Tuning a minibinder against a cyanobacterial PIN domain

A surface that mixes oily side chains with charged and amide groups poses a double problem: a binder must cover the hydrophobic patches while giving the polar groups either partners or access to water. The largely helical site on this target, a PIN domain-containing protein from Cyanobacteriota, is such a surface.

Target sequence: MTATSKTYFLDSNIWLYALLKNRQPTPEDFHKAQVSNDLIDAPGVVISIQVVNEVCVNLTKKARFNESQVQSLIQDFYNGCRVIASDQALLTLASETRDRYSLSFWDGLIVAAALTANVATLYSEDMQNNLRVFDQLTITNPFL

Starting minibinder, 63 residues: MKEKFTKKDIKLVVEMLKKFEKFEKEVEKEGKEPYGLRGQRMLALYSNPRFLAIKDFYEKENQ

The two are predicted to dock like this:
């Protein structure tokens, strides 16, 4: 909340580029992993319960995490990030945002969480780069 | 011919090595295995052949 701190929202695949092993990485994959690690290390990271769930599911499927590892991951997310909870207001905002900006159902929820957090930037690979939402939030692809 | 890496790539690898050096010292000091987000990030990065190639190149240049 300080005037000197910046906060920003990280979408799920930012985390996955940093967390998943890649046995045959292209040079582009290396770049994405490094950018993702830099974003994760900066102060002011914001995510949502949806991001926590998506990362946990991917690590369970692809890295064979057991439930003890999942519990540790959840603890680390909450200790290191601001995690936005869902409520009726957020779900309604997601619906309004989908309607106005033609977002998918799940992307609308991510954007609504970023709006609720009052961050200026949502870092996402899969949404439209440089989309300005309600003159409040910019969606940025950090790999470009 | 030897493979060359850009100064940008080397800088990124060196910065990450410094970040993990601090974490590794914390883990050793506390007597814990690397786990959680920081542990998984380190395991993923150290499994990356390109990261390791740049690390090896940098270390040879600085012997």
């Amino acid at each position: 909340m300080t005037a000197t701190s910046k906060t920003y929202f990280l979408d799920s695949n930012i985390w996955l580029y940093a967390l998943l092993k890649n046995r045959q990485p292209t040079p582009e994959d290396f770049h994405k992993a490094q950018v993702s690690n830099d974003l994760i290390d900066a102060p002011g990271v914001v995510i949502s319960i949806q991001v926590v769930n998506e990362v946990c599911v991917n690590l369970t499927k692809k890295a064979r995490f057991n439930e003890s590892q999942v519990q540790s991951l959840i603890q680390d997310f909450y200790n290191g990030c601001r995690v936005i909870a869902s409520d009726q207001a957020l779900l309604t905002l997601a619906s309004e945002t989908r309607d106005r900006y033609s977002l998918s159902f799940w992307d609308g929820l991510i954007v609504a969480a970023a709006l609720t957090a009052n961050v200026a930037t949502l870092y996402s690979e899969d949404m439209q780069n440089n989309l300005r939402v309600f003159d409040q939030l910019t969606i940025t692809n950090p790999f470009l | 011919m030897k493979e060359k890496f850009t100064k940008k790539d080397i800088k990124l690898v060196v910065e990450m090595l410094k970040k993990f050096e601090k974490f590794e010292k914390e883990v050793e000091k506390e007597g814990k295995e690397p786990y959680g987000l920081r542990g998984q990030r380190m395991l993923a990065l150290y499994s990356n052949p390109r990261f390791l190639a740049i690390k090896d190149f940098y270390e040879k240049e600085n012997q």

All structures and binding changes here are computed, not measured in a laboratory. Each mutant is built on the current lead, initially the starting design, and compared with it.

The first mutant has tyrosine in place of Asn48, a binder loop residue resting against target Pro25. It ranks lower. No reliable bound arrangement emerges, so the cause is uncertain, but the ring may be too bulky for this short link between helices.

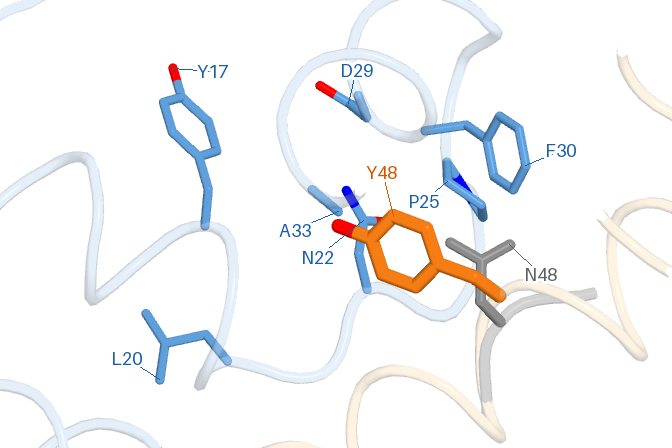
Tyrosine (orange) in place of binder Asn48 (gray), with target residues in blue, including Asn22, Pro25 and Phe30. In every panel, a dashed line is a polar contact in that particular model; the text goes by what most predictions agree on, which may be fewer bonds.

Next comes leucine in place of Pro49, which begins the binder's third helix and also meets target Pro25. The result is a predicted loss. The complex cannot be modelled with confidence; perhaps a larger hydrophobic group sits poorly beside this mostly polar target loop.

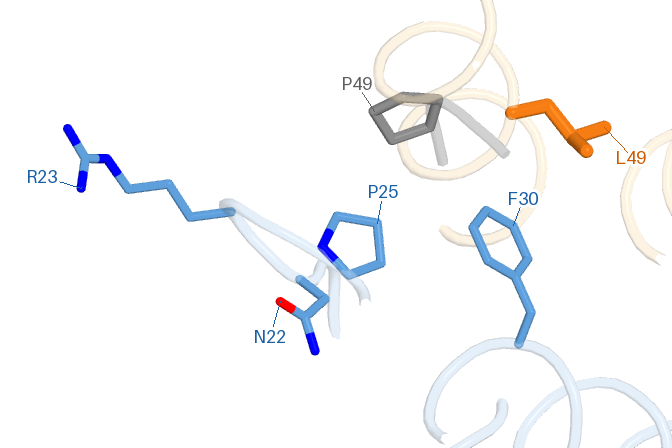
Leucine in place of binder Pro49, with target Asn22, Arg23, Pro25 and Phe30.

In the binder's first helix, lysine goes in place of Met16, which lies against target Asn37. The ranking is essentially unchanged, and the lead stays. Lysine keeps that contact and forms a salt bridge to target Asp38, but binder Leu12 loses touch with target Gln34, possibly cancelling any benefit.

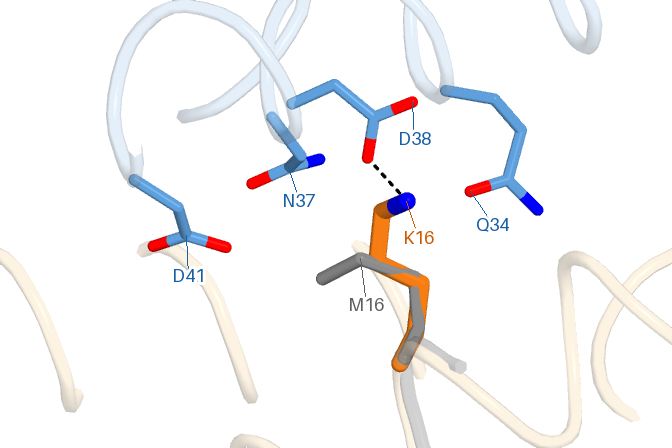
Lysine in place of binder Met16, with target Gln34, Asn37, Asp38 and Asp41.

Phenylalanine in place of Leu37 alters a second-helix residue nestled among target Trp15, Leu19, Leu73, Asp76 and Phe77, with a backbone hydrogen bond to that aspartate. This mutant ranks lower. Its placement is uncertain, but since both side chains are hydrophobic, shape is the likely problem: a rigid ring may not fit where leucine does.

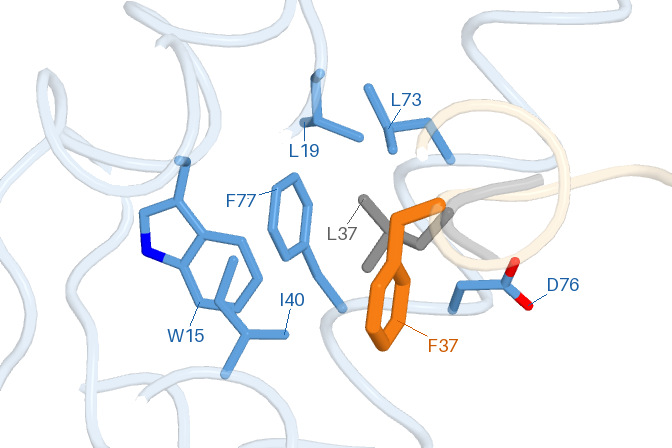
Phenylalanine in place of binder Leu37, with target Trp15, Leu19, Leu73, Asp76 and Phe77.

Glutamate in place of Asp9 lengthens a first-helix side chain that only grazes target Phe30. A predicted gain follows, and this mutant becomes the current lead. Glu9 now rests against the ring, probably because the extra methylene adds reach without changing the charge.

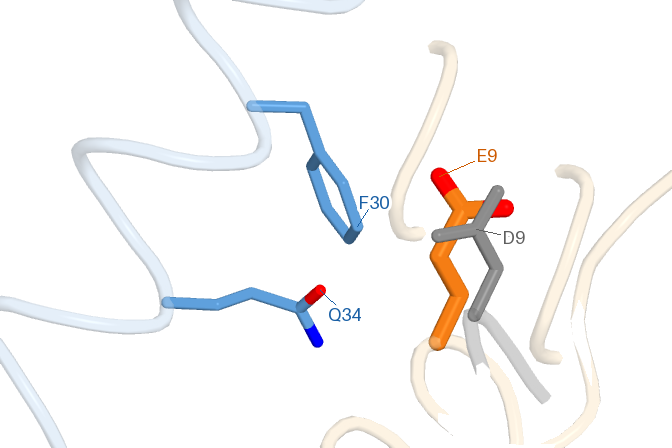
Glutamate in place of binder Asp9, with target Phe30 and Gln34.

The next mutation puts lysine in place of Arg41 in the binder's second helix. The arginine hydrogen-bonds to both the backbone and side chain of target Asn37, leans on target Ile40 and forms a salt bridge with target Asp41. Lysine ranks lower. It yields no dependable complex, suggesting that positive charge alone cannot replace arginine's broad, hydrogen-bonding guanidinium group.

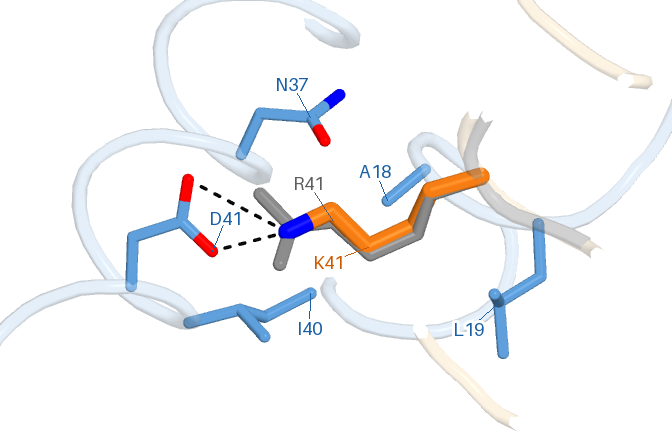
Lysine in place of binder Arg41, with target Asn37, Ile40 and Asp41.

Glutamine in place of Ile54 changes a third-helix residue that sits against target Phe30. The predicted loss is large. No trustworthy contacts can be read, but a polar amide is plausibly a poor substitute for hydrocarbon as cover for an aromatic ring.

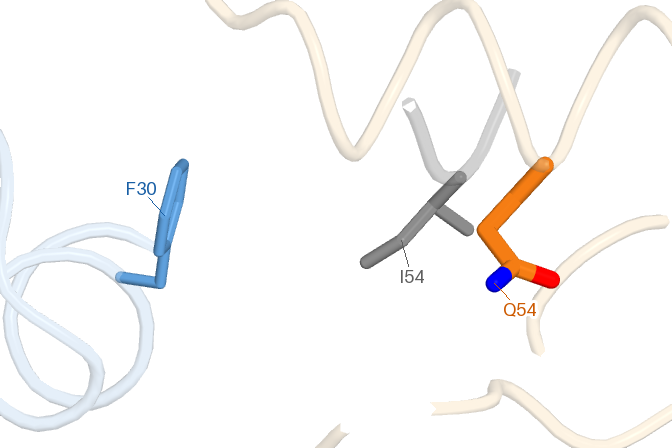
Glutamine in place of binder Ile54, with target Phe30.

Tyrosine in place of Arg41 revisits the binder's link to target Asn37, Ile40 and Asp41. It ranks far below the current lead. The binder's position becomes uncertain; tyrosine can donate a hydrogen bond, but its stiff, uncharged ring probably cannot reproduce the arginine network.

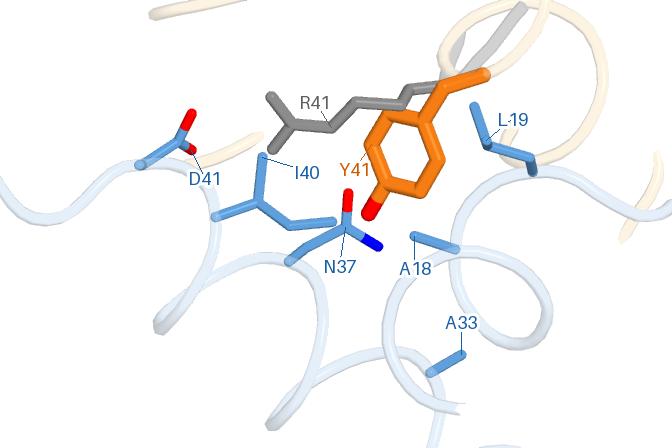
Tyrosine in place of binder Arg41, overlaid on the lead's pose, with target Asn37, Ile40 and Asp41.

At the end of the binder's second helix, tryptophan goes in place of Ser47, which touches target Lys21. This brings a large predicted loss. With no convincing docked structure the reason is conjecture, but a close approach that accommodates serine may leave no room for an indole.

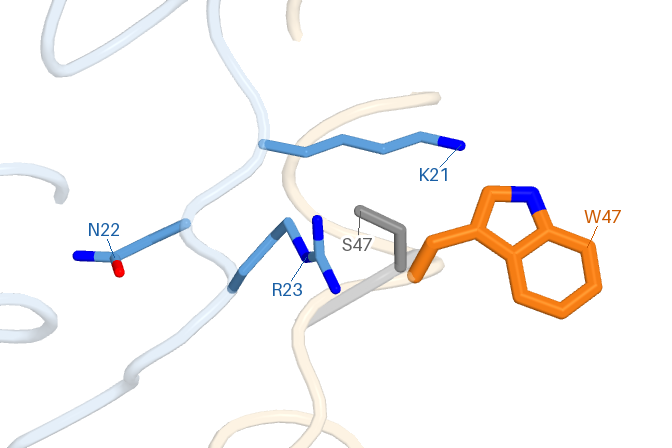
Tryptophan in place of binder Ser47, with target Lys21, Asn22 and Arg23.

Glutamine in place of Leu45 changes a second-helix residue that just brushes target Asn37. It ranks about level and is not kept. Gln45 settles against that asparagine, while binder Met16 shifts from there to target Phe30. Binder Arg41 gains contact with target Leu19, and binder Arg50 hydrogen-bonds to the backbone of target Pro25, but binder Lys19 loses its packing and salt bridge with target Asp41. These exchanges appear to balance.

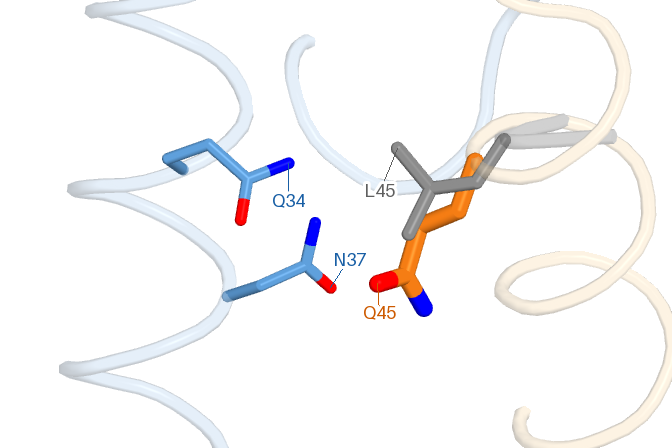
Glutamine in place of binder Leu45, with target Gln34 and Asn37.

Isoleucine in place of Arg41 sets a hydrocarbon where the binder meets target Asn37, Ile40 and Asp41. The mutant ranks much lower. Its binding mode is unresolved; isoleucine might suit target Ile40, but its side chain offers the polar neighbours neither hydrogen bonds nor charge.

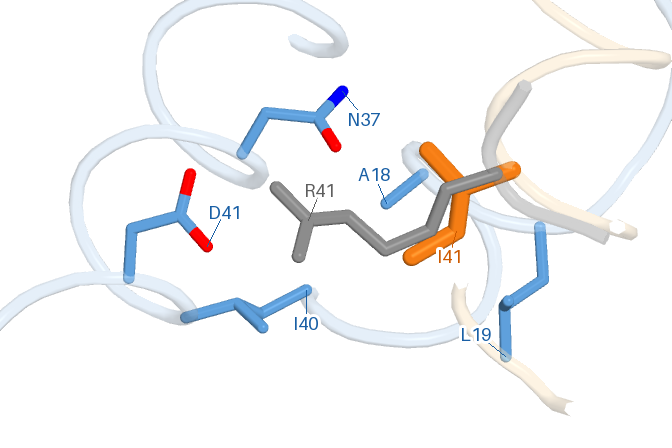
Isoleucine in place of binder Arg41, superimposed on the lead's pose, with target Asn37, Ile40 and Asp41.

Valine in place of Arg41 presents a smaller branched group to those same target residues. Again the predicted loss is large. No credible complex results, and the likeliest reading of all these replacements is that the position needs arginine's reach, charge and hydrogen bonding together.

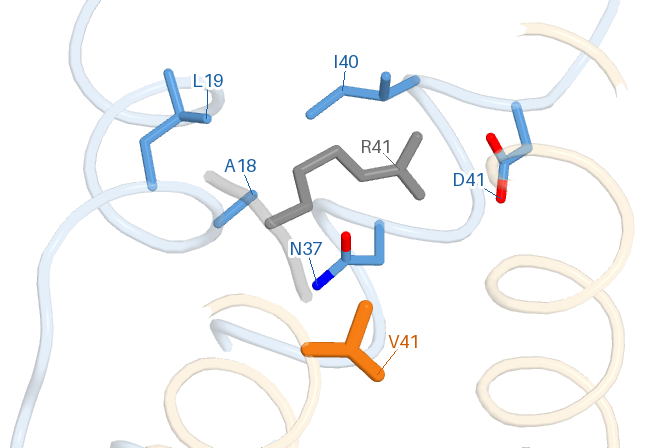
Valine in place of binder Arg41, laid onto the lead's pose, with target Asn37, Ile40 and Asp41.

Serine in place of Tyr35 shrinks a binder loop residue that lightly touches target Ser72 and Asp76. It ranks higher and joins Glu9 in the current lead. Ser35 retains only a glancing contact with the aspartate, so the contacts do not explain the improvement.

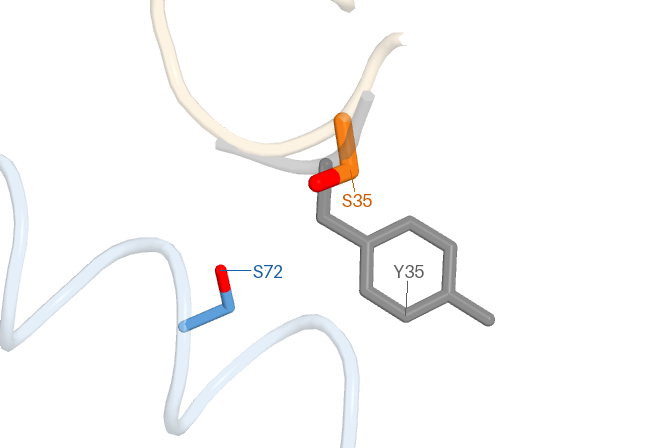
Serine in place of binder Tyr35, with target Ser72.

Phenylalanine in place of Leu12 enlarges a first-helix residue lying against target Gln34. The predicted gain is large, and the mutation is carried forward. Phe12 keeps that contact and also reaches target Phe30 and Asn37. Its broad ring probably covers more of the target helix and adds aromatic packing. The same swap ranks lower at binder position 37, which shows how much the surroundings matter.

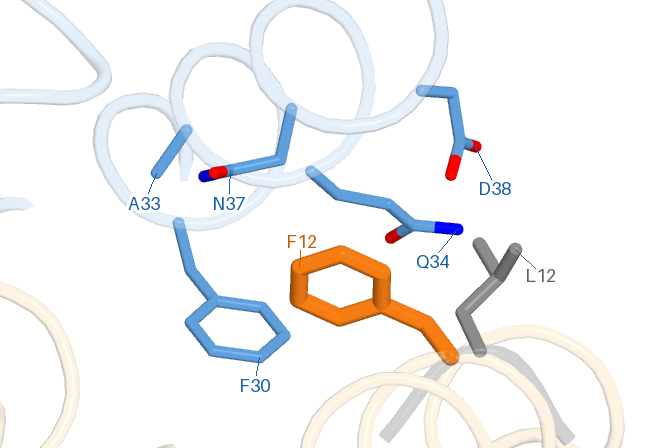
Phenylalanine in place of binder Leu12, with target Phe30, Gln34 and Asn37.

Glutamate goes in place of Pro49, which in the current lead contacts target Arg23 and Pro25. The ranking hardly moves, so proline stays. Glu49 keeps only the Pro25 contact, with no salt bridge to the target arginine, and binder Arg41 loses its hydrogen bond to the backbone of target Asn37. Proline thus seems replaceable, and a polar substitute may suit better than leucine, although the two are tested in different leads.

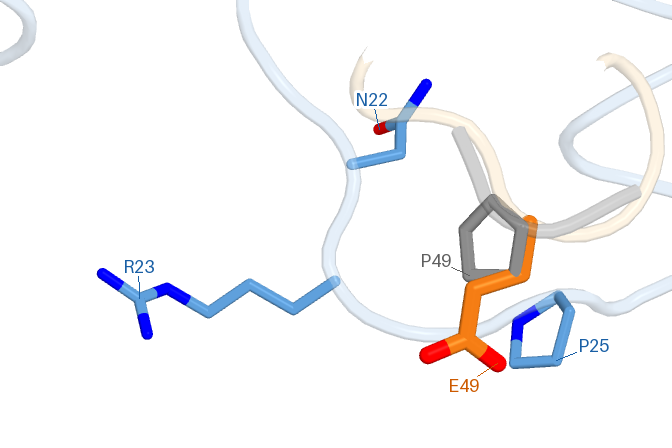
Glutamate in place of binder Pro49, with target Asn22, Arg23 and Pro25.

Phenylalanine in place of Lys8 changes a first-helix residue that scarcely reaches target Gln34. There is no clear predicted gain or loss, and lysine is retained. A backbone hydrogen bond to that glutamine appears, but the ring seems to find no surface to cover.

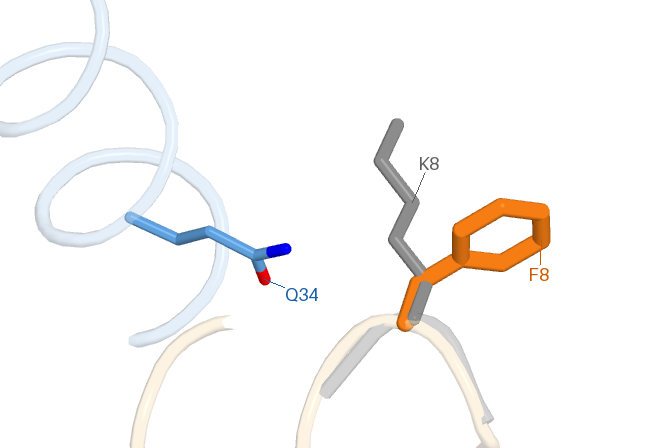
Phenylalanine in place of binder Lys8, with target Gln34.

The best design overall carries glutamate in place of Asp9, phenylalanine in place of Leu12 and serine in place of Tyr35. It ranks far above the start, and its interface is predicted with confidence.

Its sequence: MKEKFTKKEIKFVVEMLKKFEKFEKEVEKEGKEPSGLRGQRMLALYSNPRFLAIKDFYEKENQ

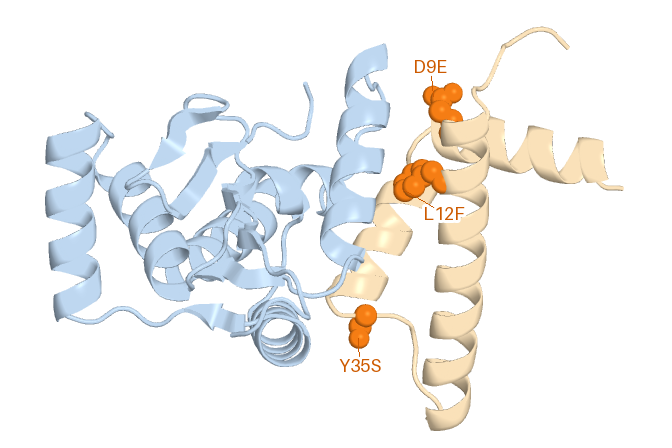
The whole final complex, with the target pale blue, the binder pale orange and side chains that differ from the start as orange spheres.

The predictions favor a binder that surrounds target Phe30, using an aromatic ring at binder position 12, glutamate's reach at 9 and hydrophobic isoleucine at 54, alongside binder Arg50 and Phe51. They also favor leucine at 37 for the hydrophobic patch of target Leu19, Leu73 and Phe77, and specifically arginine at 41 for target Asn37 and Asp41. Binder Lys19 adds a modelled salt bridge to target Asp41, and binder Gln40 a hydrogen bond to the backbone of target Leu19, though neither is tested by mutation.

Around these anchors, the predictions prefer small polar residues at binder positions 35, 47 and 48, and proline or glutamate at 49. They argue against aromatic bulk at 35, 37, 47 or 48, leucine at 49, a polar amide at 54, and replacing Arg41, even with another positive charge.